# Reading a nanobody interface on an ArsR/SmtB transcription factor

The surface this nanobody covers is built from helices, a connecting loop and a short stretch of strand, with exposed leucines in the middle and arginines around the edge. The target is an ArsR/SmtB family transcription factor from an unclassified Streptomyces, and the sequence may represent just one domain.

Target sequence: MKVQVASVGAAEVDRAVAVLRAAADPTRYRLLCLLDGQELPVSALAGLLGAQVAAVSQHLARLRKLGLVRARREGTRVYYRTGPAGIRRLLEDAALLADACEEGGHDVDPASSGRYA

Starting nanobody (VHH, 122 residues): QVQLVESGGGLVQPGGSLRLSCAASGFTFRLLAMGWYRQAPGKQRELVARFFTVGLTEYADSVKGRFTISGDNAKNTVYLQMNSLKPEDTAVYYCNAIFFDPDSDDGLSEYWGQGTQVTVSS

Predicted complex (target, then binder):
């Protein structure tokens, strides 16, 4: 019995790609990490990243549109947290794959390589 | 009272290594990050490295590849491994800690250690 191909439609692929694209930005990656298991106001996230509040807000808006983060207002502050479970695992797996790809690429002839690990 | 206890400074020859440590205690707010700043005579204090309790790290360009920061969240402790030390690394190194503080303007509060001298000379 074929297993996965028939159950993955074009809409599901598009949604998965949108999530990957949203996470494929250094700032949005760091925001998702900082919000792992905790809720922080946008001002604190900006302070931690050394970035402007407006720039961080734009990144969070992109993540919120896809449901990757959720916002709640408390007085004059907007607090954020990650929406679904599994975001930390996605980011950790990406980092592990990056390490695995780098190790596999470092075999062979040192004379042909311009980079060290 | 928040306390940051630093250790590991000293005198070392160029090319040598030192390991700094800093432990945070006495806090009621959630710890978000710890790190190291340094100040050489006649210069402004500058960030060297920071460890976020979620596992992220960052480094000043001048120390990338030579210094490694790591943290032990269970002990609220951060470590700075300093390799390939140069005379320009000579400075007082200050431990820094950042907490989530809902009562502050930006939601953060920041504390500093007393500093530990690192001297790199032949």

All structures and binding effects here, however plausible, are computed rather than measured. Numbering runs sequentially along each chain and follows no antibody scheme. Both chains have an Arg30, so watch which is meant. Each round is compared with the reference, the best design up to that point, beginning with the starting nanobody.

## 1. P102V

For the P102V variant, predicted affinity declines. Position 102 in CDR3 hydrogen-bonds through its backbone to target Arg77 with either residue, so the contacts don't explain the drop. Proline may help by restricting the shape of the loop.

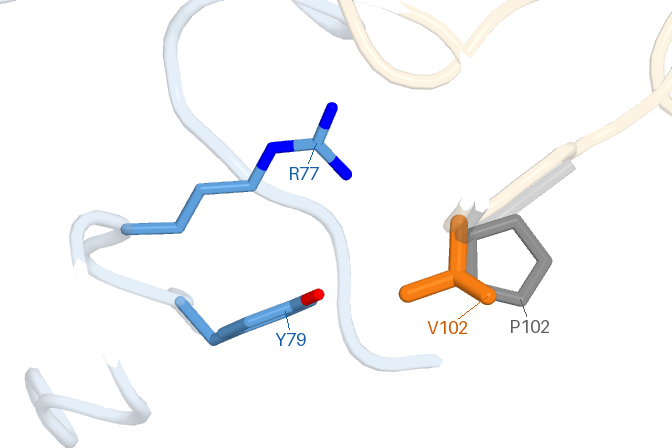
P102V near target Arg77 and Tyr79, with the old side chain gray, the new one orange and target residues blue. Each close-up shows one of several predicted models, with close polar atoms joined by dashes; only those that persist from model to model count as bonds in the text.

## 2. F100M

In simulations, F100M is predicted to bind less favorably than the reference. Phe100 in CDR3 lies against target Leu40, Pro41 and Tyr79, while methionine keeps only Leu40. Binder Arg30 also loses its hydrogen bond to the target Glu39 backbone, and binder Leu108 leaves target Leu48. A flexible chain apparently covers this patch less well than a broad ring.

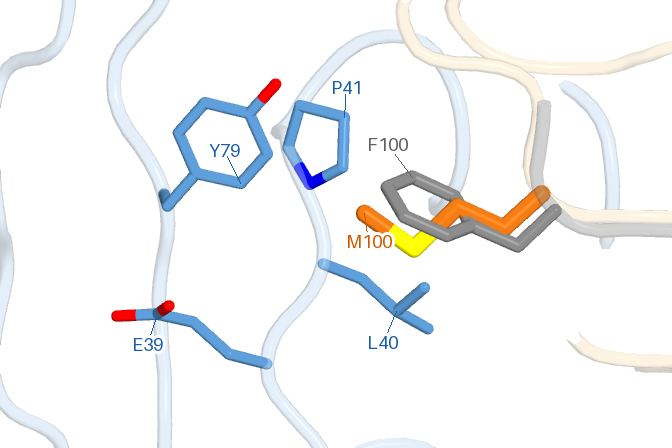
F100M with target Glu39, Leu40, Pro41 and Tyr79.

## 3. L32V

When L32V is modeled, the complex is strongly destabilized, and no reliable binding arrangement emerges. Leu32 in CDR1 spans target Leu40 and Leu48. Valine is still hydrophobic but one carbon shorter, and may be unable to reach both.

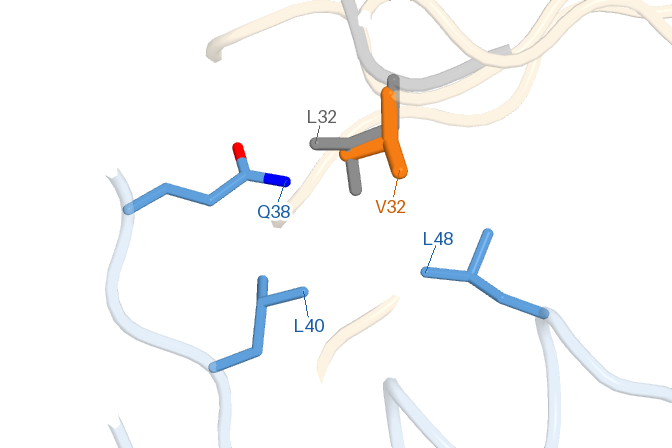
L32V with target Gln38, Leu40 and Leu48.

## 4. I98L

Predicted affinity falls sharply with I98L, and the nanobody cannot be placed with confidence. Ile98 in CDR3 rests on target Leu48. Leucine is the same size, so shape is the likely issue: moving the branch could spoil the fit or the local backbone conformation.

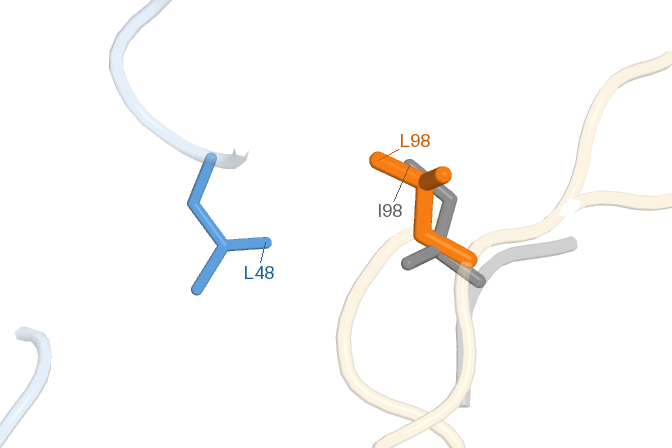
I98L beside target Leu48.

## 5. E58D+G107D

In simulations, E58D+G107D is predicted to bind more favorably than the reference. In CDR2, Glu58 only grazes target Arg30 and Leu48, whereas Asp58 forms a salt bridge with that arginine. In CDR3, Gly107 offers little contact, but Asp107 sits against target Pro41 and Arg77, hydrogen-bonds to Ser43 and forms a salt bridge with Arg77.

Two backbone hydrogen bonds disappear, from binder Ser104 to target Arg77 and from binder Asp106 to target Ala44. The new charge pairs plausibly outweigh them, though this round cannot divide the credit. Both substitutions carry forward into the new reference.

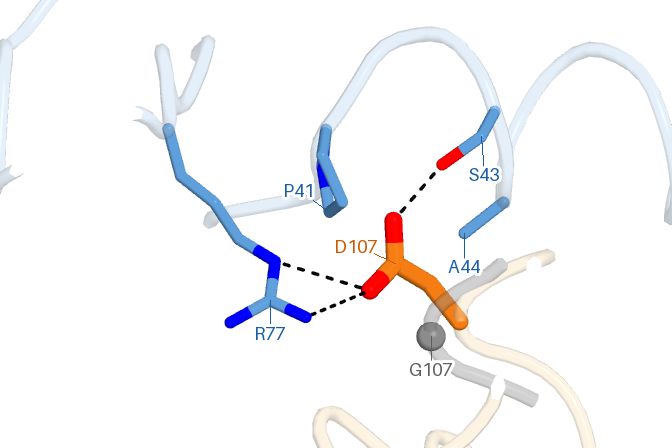
G107D with target Pro41, Ser43, Ala44 and Arg77.

## 6. D107W

Modeling D107W greatly destabilizes the complex and leaves its geometry uncertain. Tryptophan cannot reproduce the aspartate's salt bridge to target Arg77, and its bulk probably fits poorly beside target Pro41 and Ser43.

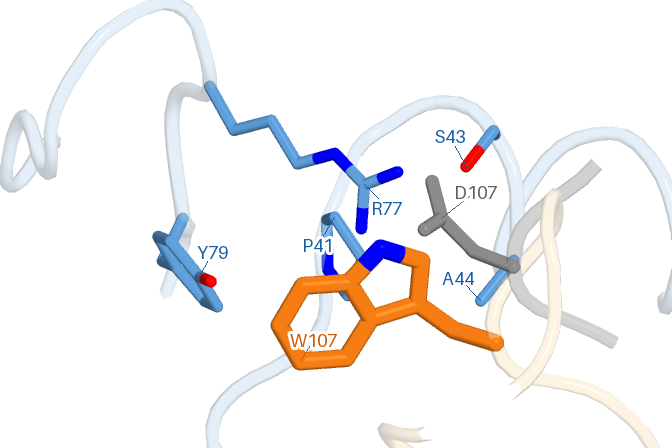
D107W among target Pro41, Ser43, Ala44, Arg77 and Tyr79.

## 7. F100P+D107L

For F100P+D107L, predicted affinity drops steeply, with no trustworthy model of the complex. Proline removes the ring that covers target Leu40, Pro41 and Tyr79. Leucine resembles aspartate in outline but offers no polar partner to target Ser43 or Arg77. Either loss could be responsible.

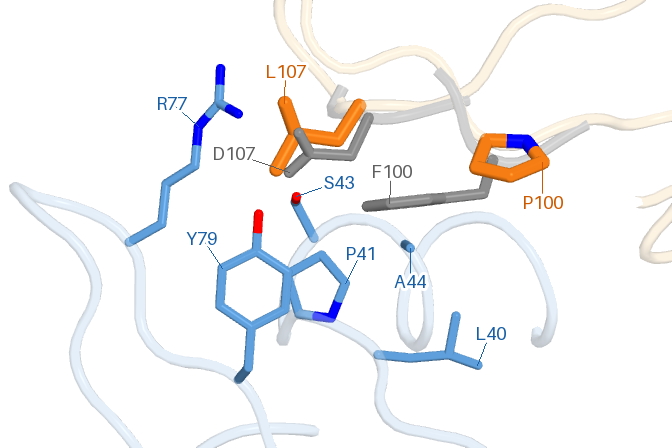
F100P+D107L with target Leu40, Pro41, Ser43, Arg77 and Tyr79.

## 8. V54T

The V54T variant is computed to bind far less favorably than the reference, and its placement is unreliable. Val54 in CDR2 touches target Leu34 and, in this reference, hydrogen-bonds through its backbone to target Arg88. Threonine has nearly the same shape, which suggests that a hydroxyl is unwelcome where a methyl meets this nonpolar surface.

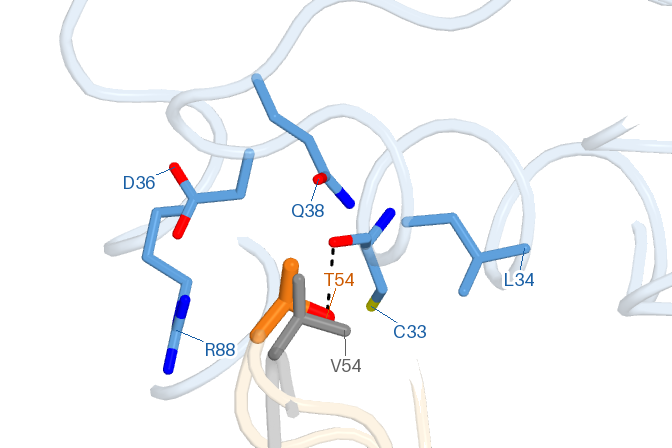
V54T with target Cys33, Leu34 and Arg88.

## 9. D106S

When D106S is modeled, the complex is stabilized. Both residues at this CDR3 position merely brush target Ser43 and Ala44, but neighboring Asp107 gains contact with Ala44. The benefit may be indirect, with one less negative charge in an acidic loop letting Asp107 settle closer. The reference now carries E58D+D106S+G107D.

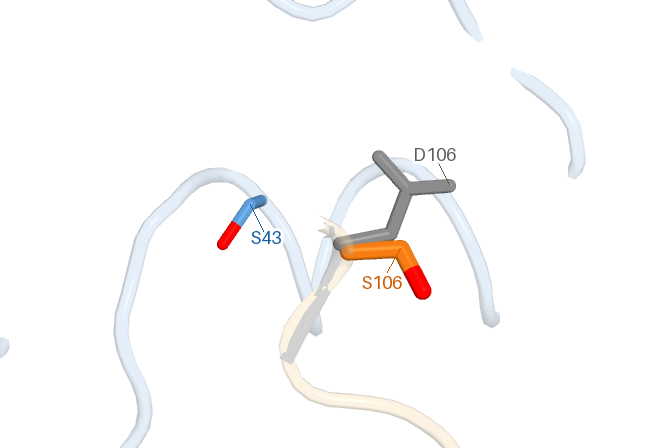
D106S near target Ser43.

## 10. F52V+D107G

Predicted affinity declines for F52V+D107G. Phe52 in CDR2 covers target Leu34 and Leu48, while valine hardly reaches Leu34. Gly107 gives up the aspartate's packing, hydrogen bond and salt bridge. Binder Arg30 and Val54 also lose their hydrogen bonds to target Glu39 and Arg88, respectively.

Other hydrogen bonds appear, from binder Arg50 to the target Leu48 backbone and from the binder Ser104 and Asp105 backbones to target Arg77, but they evidently don't compensate.

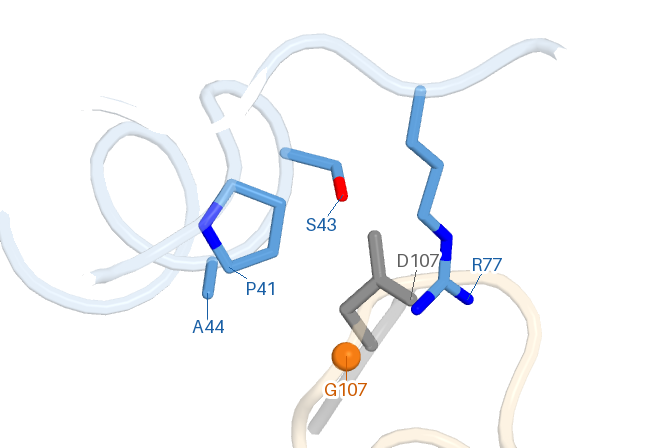
D107G with target Pro41, Ser43, Ala44 and Arg77.

## 11. F52W+D58Y

From the simulations, F52W+D58Y is expected to bind much less favorably than the reference. Trp52 keeps contact with target Leu34 and Leu48 and adds a hydrogen bond to the Leu48 backbone. Tyr58 loses the salt bridge to target Arg30 and finds no lasting replacement. That is the visible cost, although strain from the larger ring at 52 cannot be excluded.

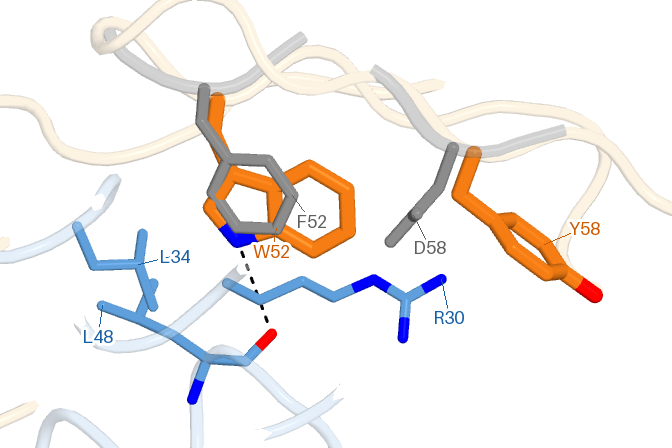
F52W+D58Y with target Arg30, Leu34 and Leu48.

## 12. F52L+L108F

With F52L+L108F modeled, the complex is severely destabilized and has no dependable arrangement. Position 52 loses its ring over target Leu34 and Leu48, while CDR3 gains one where Leu108 fits against target Ala44, Gly47 and Leu48. Both remain hydrophobic, so a shape mismatch at one or both sites seems likely.

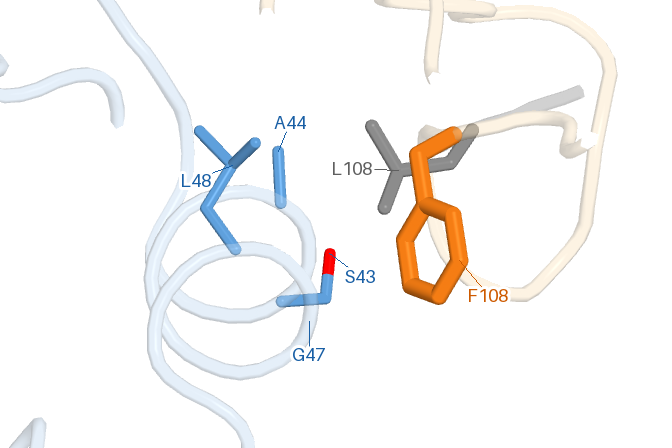
L108F with target Ser43, Ala44, Gly47 and Leu48.

## 13. L56H

For L56H, predicted affinity falls markedly. Leu56 in CDR2 nestles against target Arg30, Cys33 and Leu34, whereas histidine makes only glancing contact with that arginine. Binder Val54 gains contact with target Gln38 but loses its hydrogen bond to Arg88. A flat, polar ring appears to suit this largely nonpolar spot poorly.

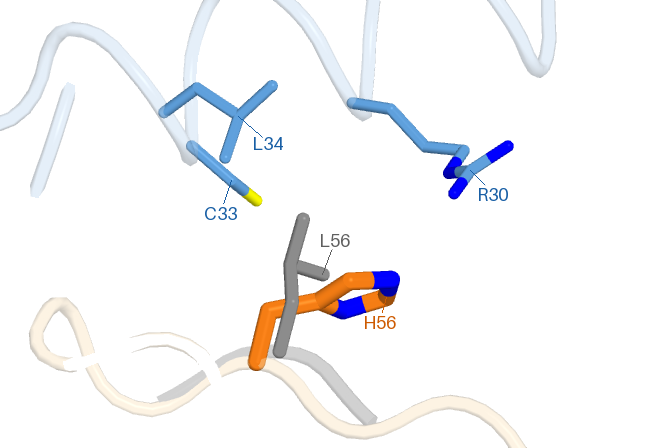
L56H with target Arg30, Cys33 and Leu34.

## 14. F29N

In simulations, F29N is predicted to bind about as favorably as the reference. Neither residue at this CDR1 position makes sustained contact with the target, which probably explains why such a large chemical change matters so little. The reference keeps Phe29.

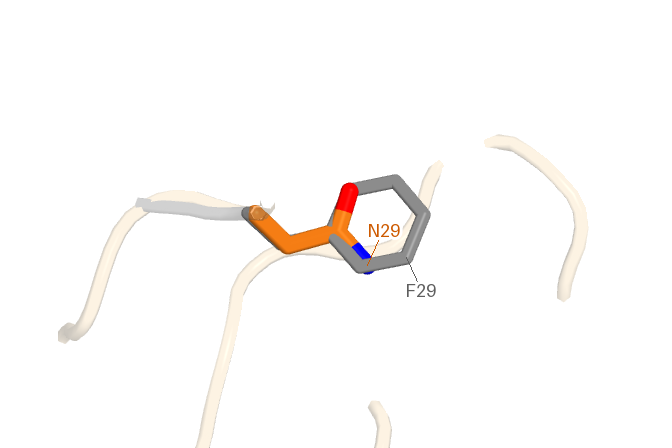
F29N, with no target residue close enough to be drawn.

## 15. R30E+L32Y

When R30E+L32Y is modeled, the complex is strongly destabilized. Binder Arg30 in CDR1 hydrogen-bonds to target Gln38 and the Glu39 backbone. Glutamate loses both bonds and brings negative charge toward an already acidic loop.

Tyr32 still touches target Leu40 and Leu48, but binder Phe100 loses Leu40 and Asp107 loses Ala44. Charge reversal, crowding by tyrosine or both could be at work.

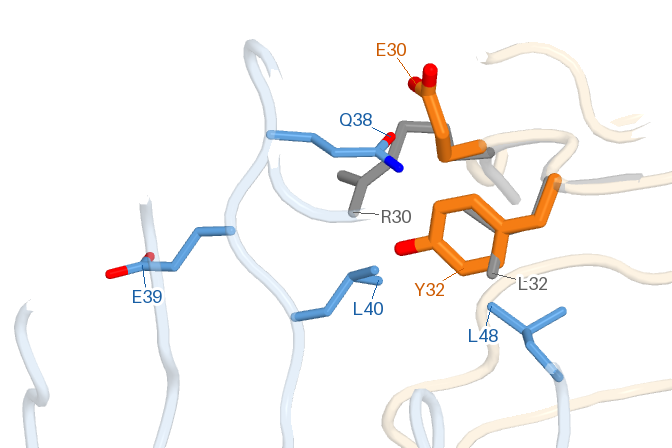
R30E+L32Y with target Gln38, Glu39, Leu40 and Leu48.

## 16. D58Q+P102Y

Predicted affinity declines with D58Q+P102Y. Neutral Gln58 loses the salt bridge to target Arg30 and holds no other contact, and binder Arg30 loses its hydrogen bond to target Gln38. Tyr102 keeps the backbone bond to target Arg77, but round 1 suggests that losing proline can carry a cost regardless.

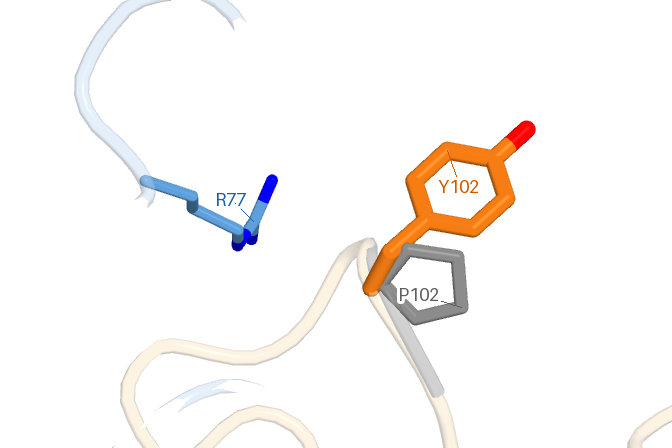
P102Y beside target Arg77.

## 17. V54L+L108F

The V54L+L108F variant is computed to bind far less favorably than the reference, without a convincing bound structure. Both substitutions add bulk, one against target Cys33 and Leu34 and the other against Ala44, Gly47 and Leu48. Crowding is plausible. L108F also features in round 12, but it is never tested alone.

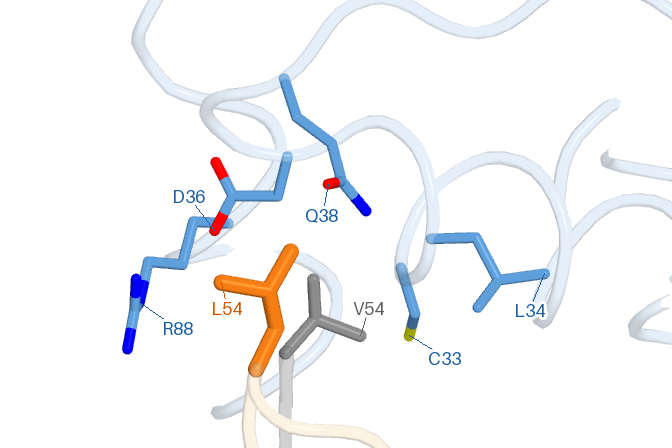
V54L with target Cys33, Leu34 and Arg88.

## 18. R50I+L56D

Modeling R50I+L56D destabilizes the complex substantially. In CDR2, Ile50 loses the arginine's marginal contact with target Leu48. Asp56 forms a salt bridge with target Arg30 but abandons Cys33 and Leu34. Binder Asp58 gains packing against that target arginine, while binder Arg30 loses its bond to target Gln38. Taken with L56H, this suggests that nonpolar coverage at 56 is worth more than another charge pair.

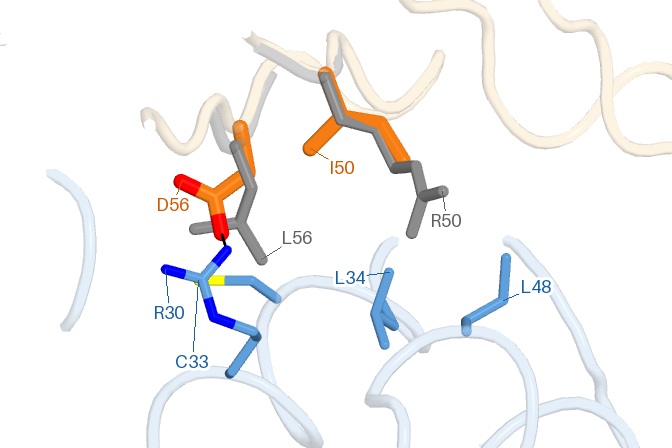
R50I+L56D with target Arg30, Cys33, Leu34 and Leu48.

## 19. D58E+L108M

For D58E+L108M, predicted affinity drops sharply. Glu58 retains the salt bridge to target Arg30, and Met108 still touches target Ala44, Gly47 and Leu48, so the contacts don't explain the result. Both new side chains are longer and more flexible, and may cost more to hold in place.

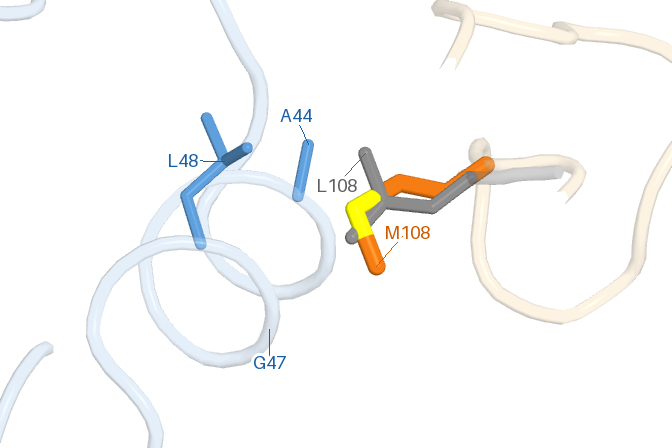
L108M with target Ala44, Gly47 and Leu48.

## What this target wants from a binder

The best design is the reference from round 9, carrying E58D+D106S+G107D. It is predicted to bind far better than the starting nanobody, and its interface is modeled with confidence.

Final sequence: QVQLVESGGGLVQPGGSLRLSCAASGFTFRLLAMGWYRQAPGKQRELVARFFTVGLTDYADSVKGRFTISGDNAKNTVYLQMNSLKPEDTAVYYCNAIFFDPDSDSDLSEYWGQGTQVTVSS

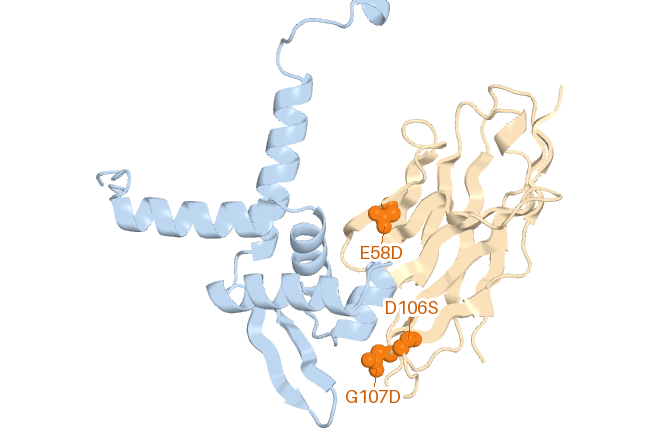
The final complex, with the target pale blue, the binder pale orange and the side chains changed from the start as orange spheres.

The predictions favor a closely fitted hydrophobic center. Binder Leu32, Phe52, Ile98 and Leu108 surround target Leu48, Val54 and Leu56 cover target Cys33 and Leu34, and the Phe100 ring spans target Leu40, Pro41 and Tyr79. Even the conservative substitutions L32V, I98L and V54T are heavily penalized. The evidence for Phe52 and Leu108 is less direct, since they change only in pairs.

Around that center, the models favor short acidic side chains facing the target's arginines: binder Asp58 for Arg30, and binder Asp107 for Arg77 and nearby Ser43. They also favor keeping binder Arg30 as a hydrogen-bond donor to target Gln38 and Glu39, with proline at 102 and serine over aspartate at 106, probably to shape CDR3. Position 29 tolerates the one change tried.

The changes to avoid, on these predictions, are resizing the central side chains, putting polar groups at 54 or 56, and giving up either aspartate. An added hydrogen bond or salt bridge is no guarantee of better predicted binding when it comes at the expense of existing contacts.